Substitutions in a minibinder against a hemerythrin-like protein

The target is a hemerythrin-like domain-containing protein from Pseudomonadota.

Target sequence: MLSMDTLNRQNHEIAELTKVLAHLIRERELCDTAIASSLLDRYVARVQEHFERNNTQIYGELLTHQDVAVNNTARRFLEGEKEIKKLFNDFVGHWCRRGLHIDNHERFTSEAEDIFRLVSRRIQAECEELYPLARRVDQGTGMAQHA

Starting binder sequence: MIKEELEKVKKKFKKLAKYVDKYYEEYKEEEKKGISEEDREVYEENMDDLEDEAERLFRQIIELEEELQ

Predicted starting complex, target first:
Amino acid sequence: MLSMDTLNRQNHEIAELTKVLAHLIRERELCDTAIASSLLDRYVARVQEHFERNNTQIYGELLTHQDVAVNNTARRFLEGEKEIKKLFNDFVGHWCRRGLHIDNHERFTSEAEDIFRLVSRRIQAECEELYPLARRVDQGTGMAQHA
Amino acid sequence: MIKEELEKVKKKFKKLAKYVDKYYEEYKEEEKKGISEEDREVYEENMDDLEDEAERLFRQIIELEEELQ
């Protein structure tokens, strides 16, 4: 069952963490603090939870739906998610595997900012297109009208 | 003044960051000693609270910096 209040709260949390982290990581000495490592770990966990929630709660019905337009939109979003997850997991594996380790601050901030941008834009696209589609399908009676 | 308040909040954040570093070291030492489940939950709740406060303070820093624009 799709809860828009839960999705909005969780997306707001990711947005707030992104804003804080984007500013915080620009200061090299702050990146060595336990707070920086902990907030980045929280961000990673929230983003991973976000993608898992999509996989368990959204794509199943859309990918099996009779309406070709619904199916095509779901496939497009799923393919984009796989690409972003790959980039996200590479970032996490590189910088976060054994706790945050920054041997090149400029490279870290550049890669982190790219990830923040990709995730933020992805969530925005989901909110504008994917979630409204999922809600319409969930609220539908199952009758394809004039399709 | 906005600039004076910004420096005040930055000092609070740095003080909190230092405290959190110490608190994490304390937690790690207690884990080595075989921390009880009850004590572990207390440490984890306190760490969550400290992280929330750190996020709150840093958001204040961002807001004050935006006001100085």

All structures and changes in binding described here are computed predictions, and none has been checked by experiment.

The first mutant carries A17P and Y24N in binder helix 1 and is predicted to be strongly deleterious. In the parent, A17 grazes target T33 and I35, and Y24 rests against target A34. The mutant cannot be placed reliably on the target. Proline may distort the helix, and asparagine lacks tyrosine's broad ring, so either could be responsible. The starting design remains the parent.

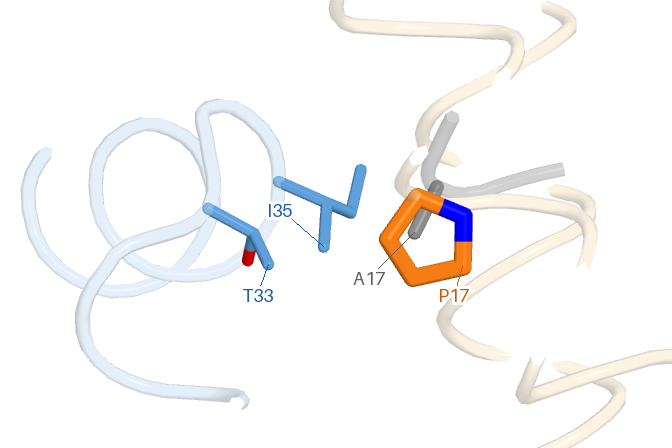
A17P beside target T33 and I35, with the old side chain gray, the new one orange and target residues blue. In every panel, a dashed line is a polar contact in that particular model; the text follows the consensus of the predictions, so the two can differ.

K8E, also in helix 1, is predicted to be neutral. Neither lysine nor glutamate keeps a contact with the target, which probably explains why the charge can be reversed. Neutral substitutions are not carried forward.

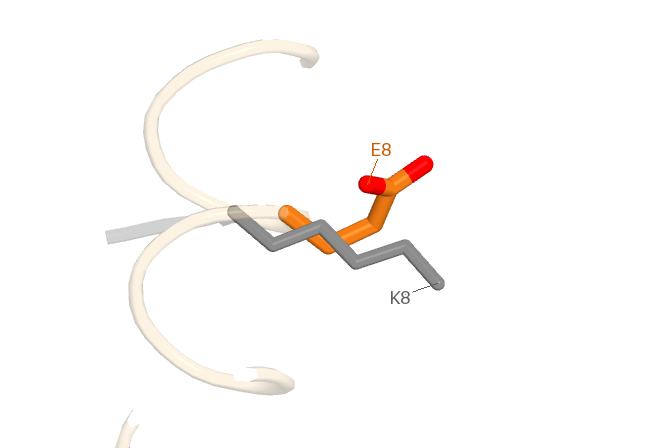
K8E, with no target residue near enough to draw.

Combining D21Y in helix 1 with D48Y in helix 2 is predicted to be neutral. D21 donates no hydrogen of its own but can accept one, and it bonds to the backbone of target A34, while D48 brushes target R42. Neither tyrosine finds a lasting contact. The binder also sits differently, making the value of the lost bond hard to judge.

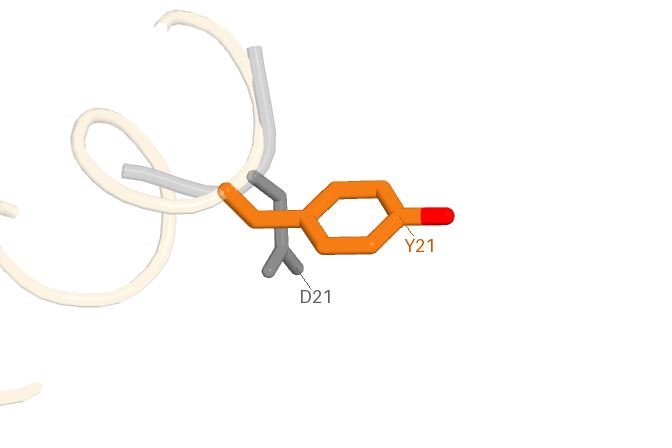
D21Y, with the old binder laid onto the new pose and no target residue within drawing range.

F58L, in helix 2, is predicted to stabilize the complex. Phenylalanine lies against target V20, H23, L24 and L30. Leucine retains only target V20, but binder E65 gains a hydrogen bond to target H23. The smaller hydrophobic side chain may let the helix settle more comfortably despite touching less. This mutant becomes the parent.

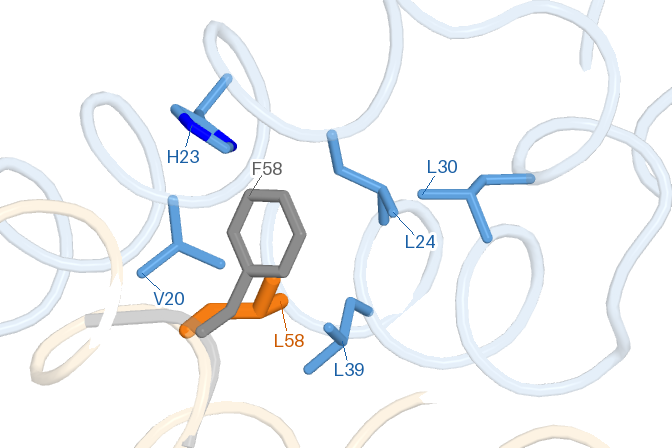
F58L among target V20, H23, L24, L30 and L39.

K10R in helix 1 together with D48S in helix 2 is predicted to be beneficial. Position 10 has no persistent contact before or after. D48 makes a backbone hydrogen bond with target R42, which S48 only skims, while binder E55 gains packing against target L39. These contacts do not clearly explain the gain, and neither substitution can be credited alone. Both are carried forward.

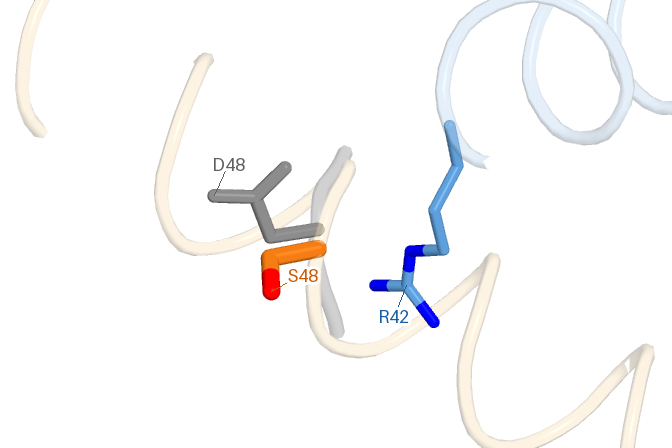
D48S next to target R42.

The helix 2 pair E45S and E55I is predicted to stabilize the complex. Position 45 stays out of steady contact. E55 lies against target L17 and L39 and forms a salt bridge with target R42. Isoleucine gives up the bridge but extends the packing to target E16 and V20, and binder R59 now also leans on target E16. A branched hydrocarbon plausibly suits this largely nonpolar patch, although E55I is not tested alone. Both substitutions join the parent.

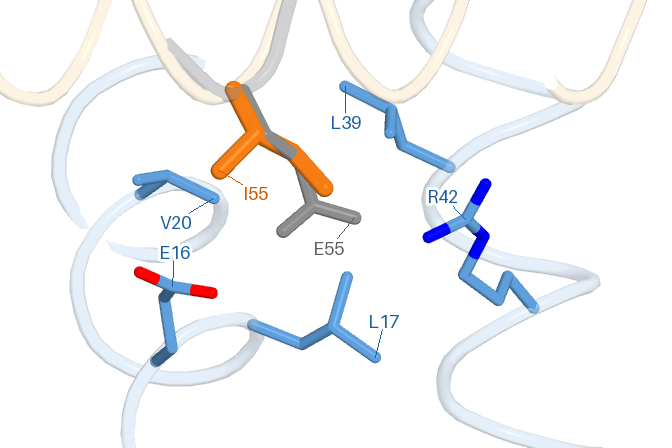
E55I with target E16, L17, V20, L39 and R42.

D52L, in helix 2, is predicted to be neutral. Aspartate forms a salt bridge with target R42, which leucine hardly reaches. The bridge appears dispensable, perhaps because binder E51 also pairs with that arginine.

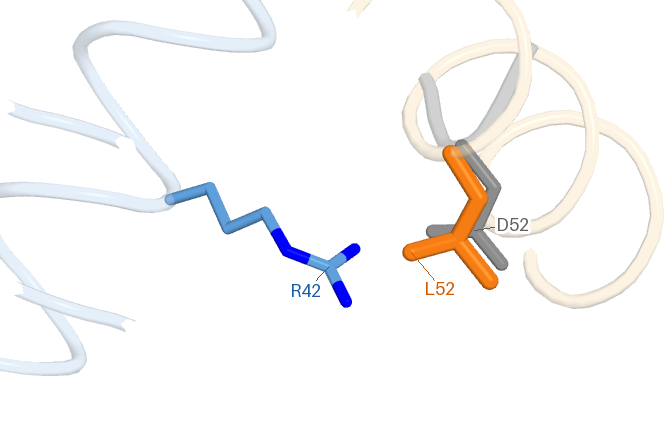
D52L beside target R42.

Farther along helix 2, R59L is predicted to leave stability about unchanged. Arginine lies against target E16 and pairs with its charge, whereas leucine contacts target E16, K19 and V20. The broader nonpolar contact may offset the lost salt bridge.

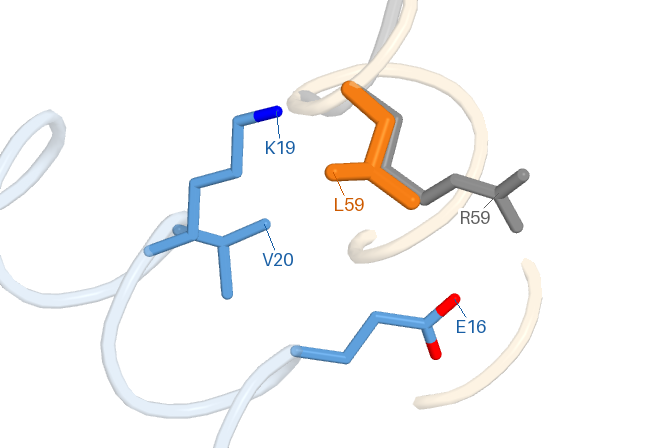
R59L facing target E16, K19 and V20.

Y24R in helix 1 with E51W in helix 2 is predicted to destabilize the complex greatly. Arginine keeps little of tyrosine's contact with target A34. Tryptophan still touches target S38, L39 and R42, but loses glutamate's hydrogen bond to the serine and salt bridge to the arginine. Binder V20 also leaves target A34, and binder S48 loses the hydrogen bonds it makes with target R42 in the current parent. A new salt bridge from binder K14 to target E29 apparently cannot offset the disruption of both helices' contacts, and the pair is discarded.

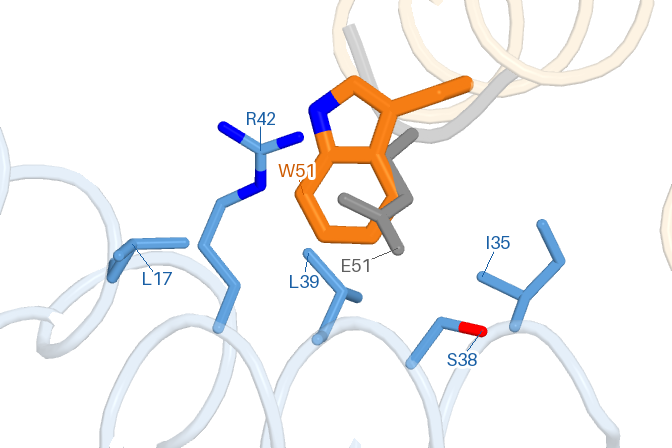
E51W amid target L17, I35, S38, L39 and R42.

D21I and Y24V, both in helix 1, are together predicted to be highly deleterious. The parent holds target A34 through a hydrogen bond from D21 and the ring of Y24, while the mutant yields no trustworthy binding arrangement. The new side chains can supply neither feature, and their beta branching is less favorable in a helix, which may contribute. The parent is retained.

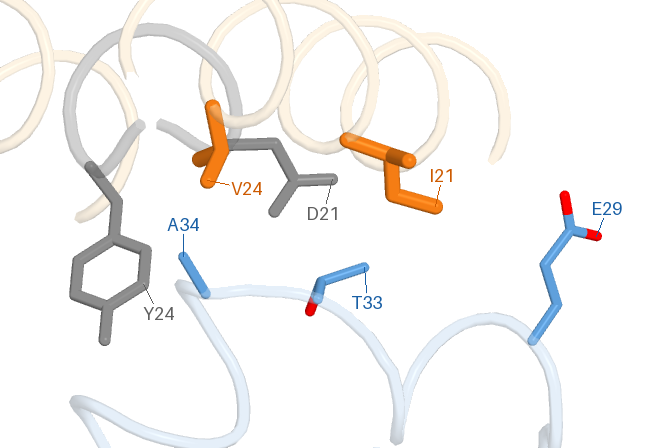
D21I and Y24V near target E29, T33 and A34.

E41K with L58K, both in helix 2, is predicted to be neutral. Position 41 has no stable contact either way. Lysine at 58 preserves leucine's contacts with target V20 and L24 and adds packing and a hydrogen bond with target H23, so its long carbon stem seems able to stand in for leucine. Against that, binder R59 loses its packing on target E16 and nears the like charge of target K19, and binder I62 parts from target V20.

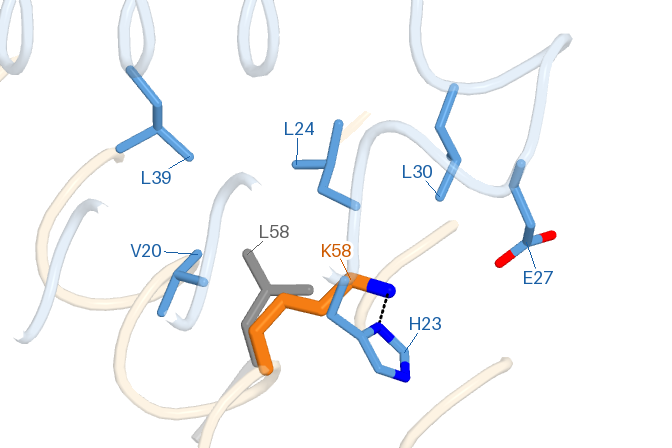
L58K with target V20, H23, L24, E27, L30 and L39.

The prediction for R59A plus E65L, in helix 2, is neutral. Alanine loses the salt bridge and packing with target E16 and just reaches target V20. Leucine loses glutamate's hydrogen bond and close contact with target H23. Binder I61 now lies against that histidine, which may partly compensate.

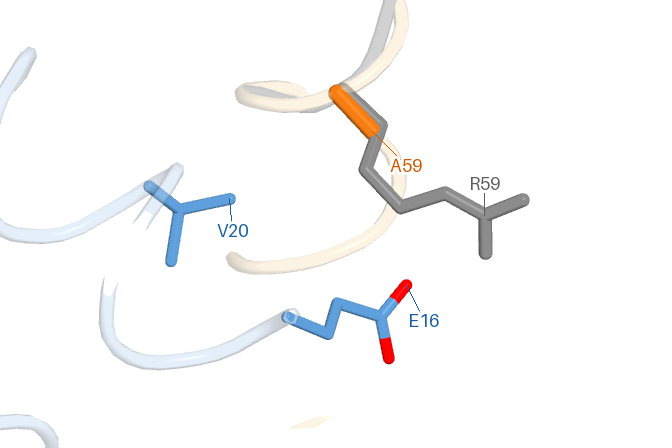
R59A beside target E16 and V20.

D21N and E25A, in helix 1, are predicted neither to stabilize nor to destabilize the complex. Asparagine keeps the hydrogen bond to the backbone of target A34, suggesting that this bond needs a polar group but no charge. Position 25 makes no sustained contact in either form.

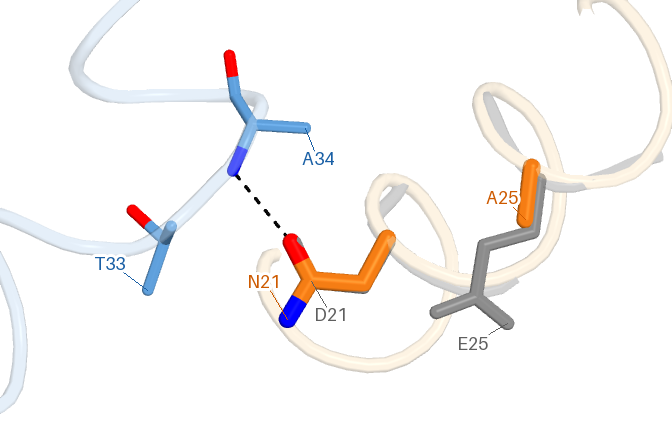
D21N and E25A near target T33 and A34.

E51Q combined with A54L, in helix 2, is predicted to be severely deleterious. In the parent, E51 engages target S38, L39 and R42, and A54 sits against target I35. The mutant has no dependable placement and is dropped. Leucine may be too large for the space alanine occupies, though the loss of charge at position 51 could also matter.

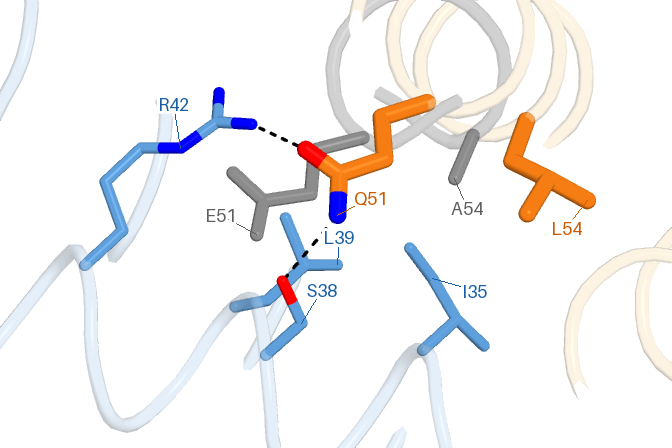
E51Q and A54L opposite target I35, S38, L39 and R42.

R59H with I61E, in helix 2, is predicted to be neutral. Histidine trades the salt bridge to target E16 for a hydrogen bond and touches target E16 and V20. Glutamate at 61 lies against and hydrogen bonds to target H23, which isoleucine only grazed. Binder E65 leaves that histidine for a salt bridge with target R26, and binder R10 pairs with target E27. The polar contacts seem to rearrange without net benefit.

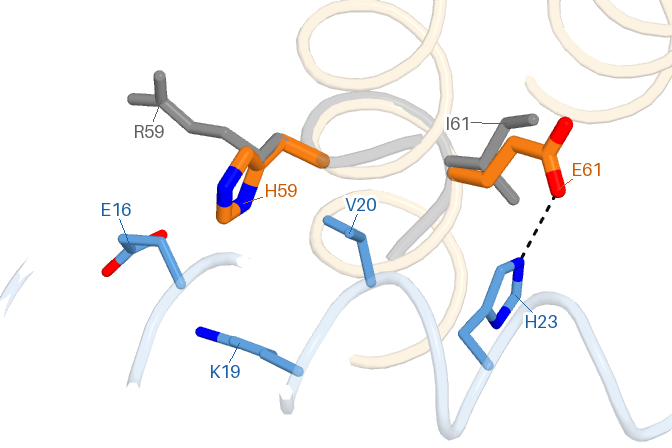
R59H and I61E with target E16, K19, V20 and H23.

Pairing Y24H in helix 1 with R59L in helix 2 is predicted to be neutral. Histidine maintains tyrosine's contact with target A34, and leucine again exchanges a salt bridge for packing on target E16, K19 and V20. Since R59L alone is also predicted to be neutral, a smaller aromatic ring appears adequate at position 24.

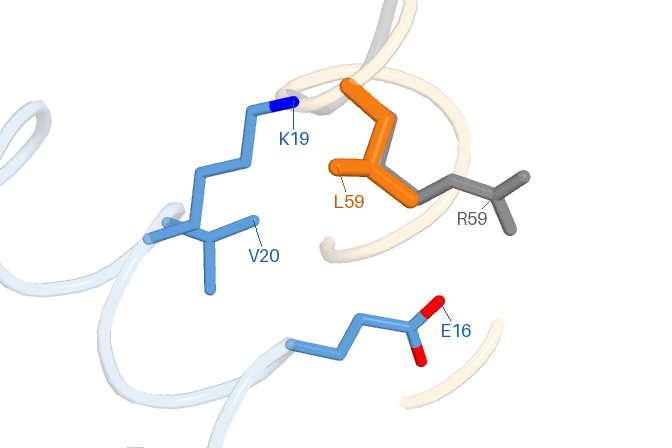
R59L alongside target E16, K19 and V20.

S48Q and E51L, in helix 2, are predicted to have no appreciable effect on stability. Glutamine preserves serine's hydrogen bonds with target R42. Leucine loses glutamate's hydrogen bond and salt bridge but still fits against target S38, L39 and R42, while binder F13 and L16 gain contact with target I35. Charge at 51 thus seems optional, which points suspicion toward bulk or the accompanying substitutions in the E51W and E51Q mutants. The parent stands.

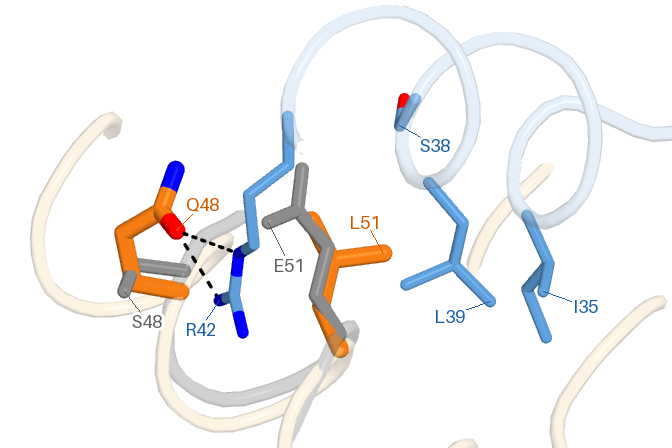
E51L and S48Q near target I35, S38, L39 and R42.

The best design carries K10R, E45S, D48S, E55I and F58L, and is predicted to form a far more stable complex than the starting binder, with a confidently modelled interface.

Final binder sequence: MIKEELEKVRKKFKKLAKYVDKYYEEYKEEEKKGISEEDREVYESNMSDLEDEAIRLLRQIIELEEELQ

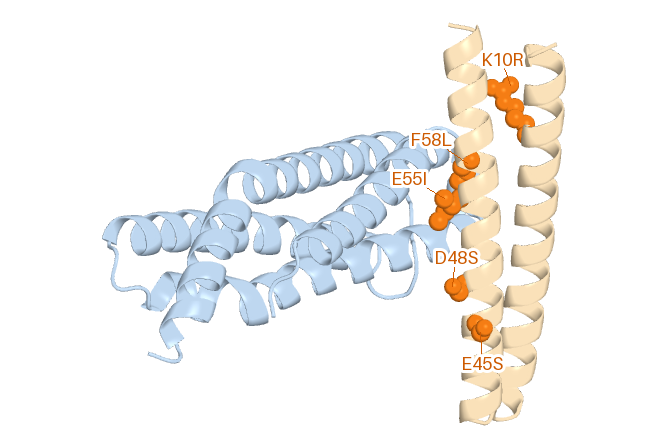
The whole final complex, with the target pale blue, the binder pale orange and side chains that differ from the start as orange spheres.

For this target, the predictions favor medium-sized hydrophobic side chains along binder helix 2. I55 covers target E16, L17, V20 and L39, L58 meets target V20 and L24, and I62 meets target K19, V20 and H23. Leucine over phenylalanine at 58 is the only gain traced to a single substitution. On helix 1, binder F13 lies against target L24 and L30, and binder V20 against target A34 and I35, though these two and I62 were never varied. Target A34 appears best served by a hydrogen-bonding side chain at binder position 21 and an aromatic ring at 24.

The surrounding polar contacts look more forgiving. Binder S48, E51 and D52 gather around target R42, binder R59 pairs with target E16, and binder E65 bonds to target H23, yet each accepts some replacement with little predicted change. The predictions argue for keeping binder position 54 small and for avoiding proline at 17, tryptophan at 51 and loss of the ring at 24, with the caution that each of these warnings comes from double mutants.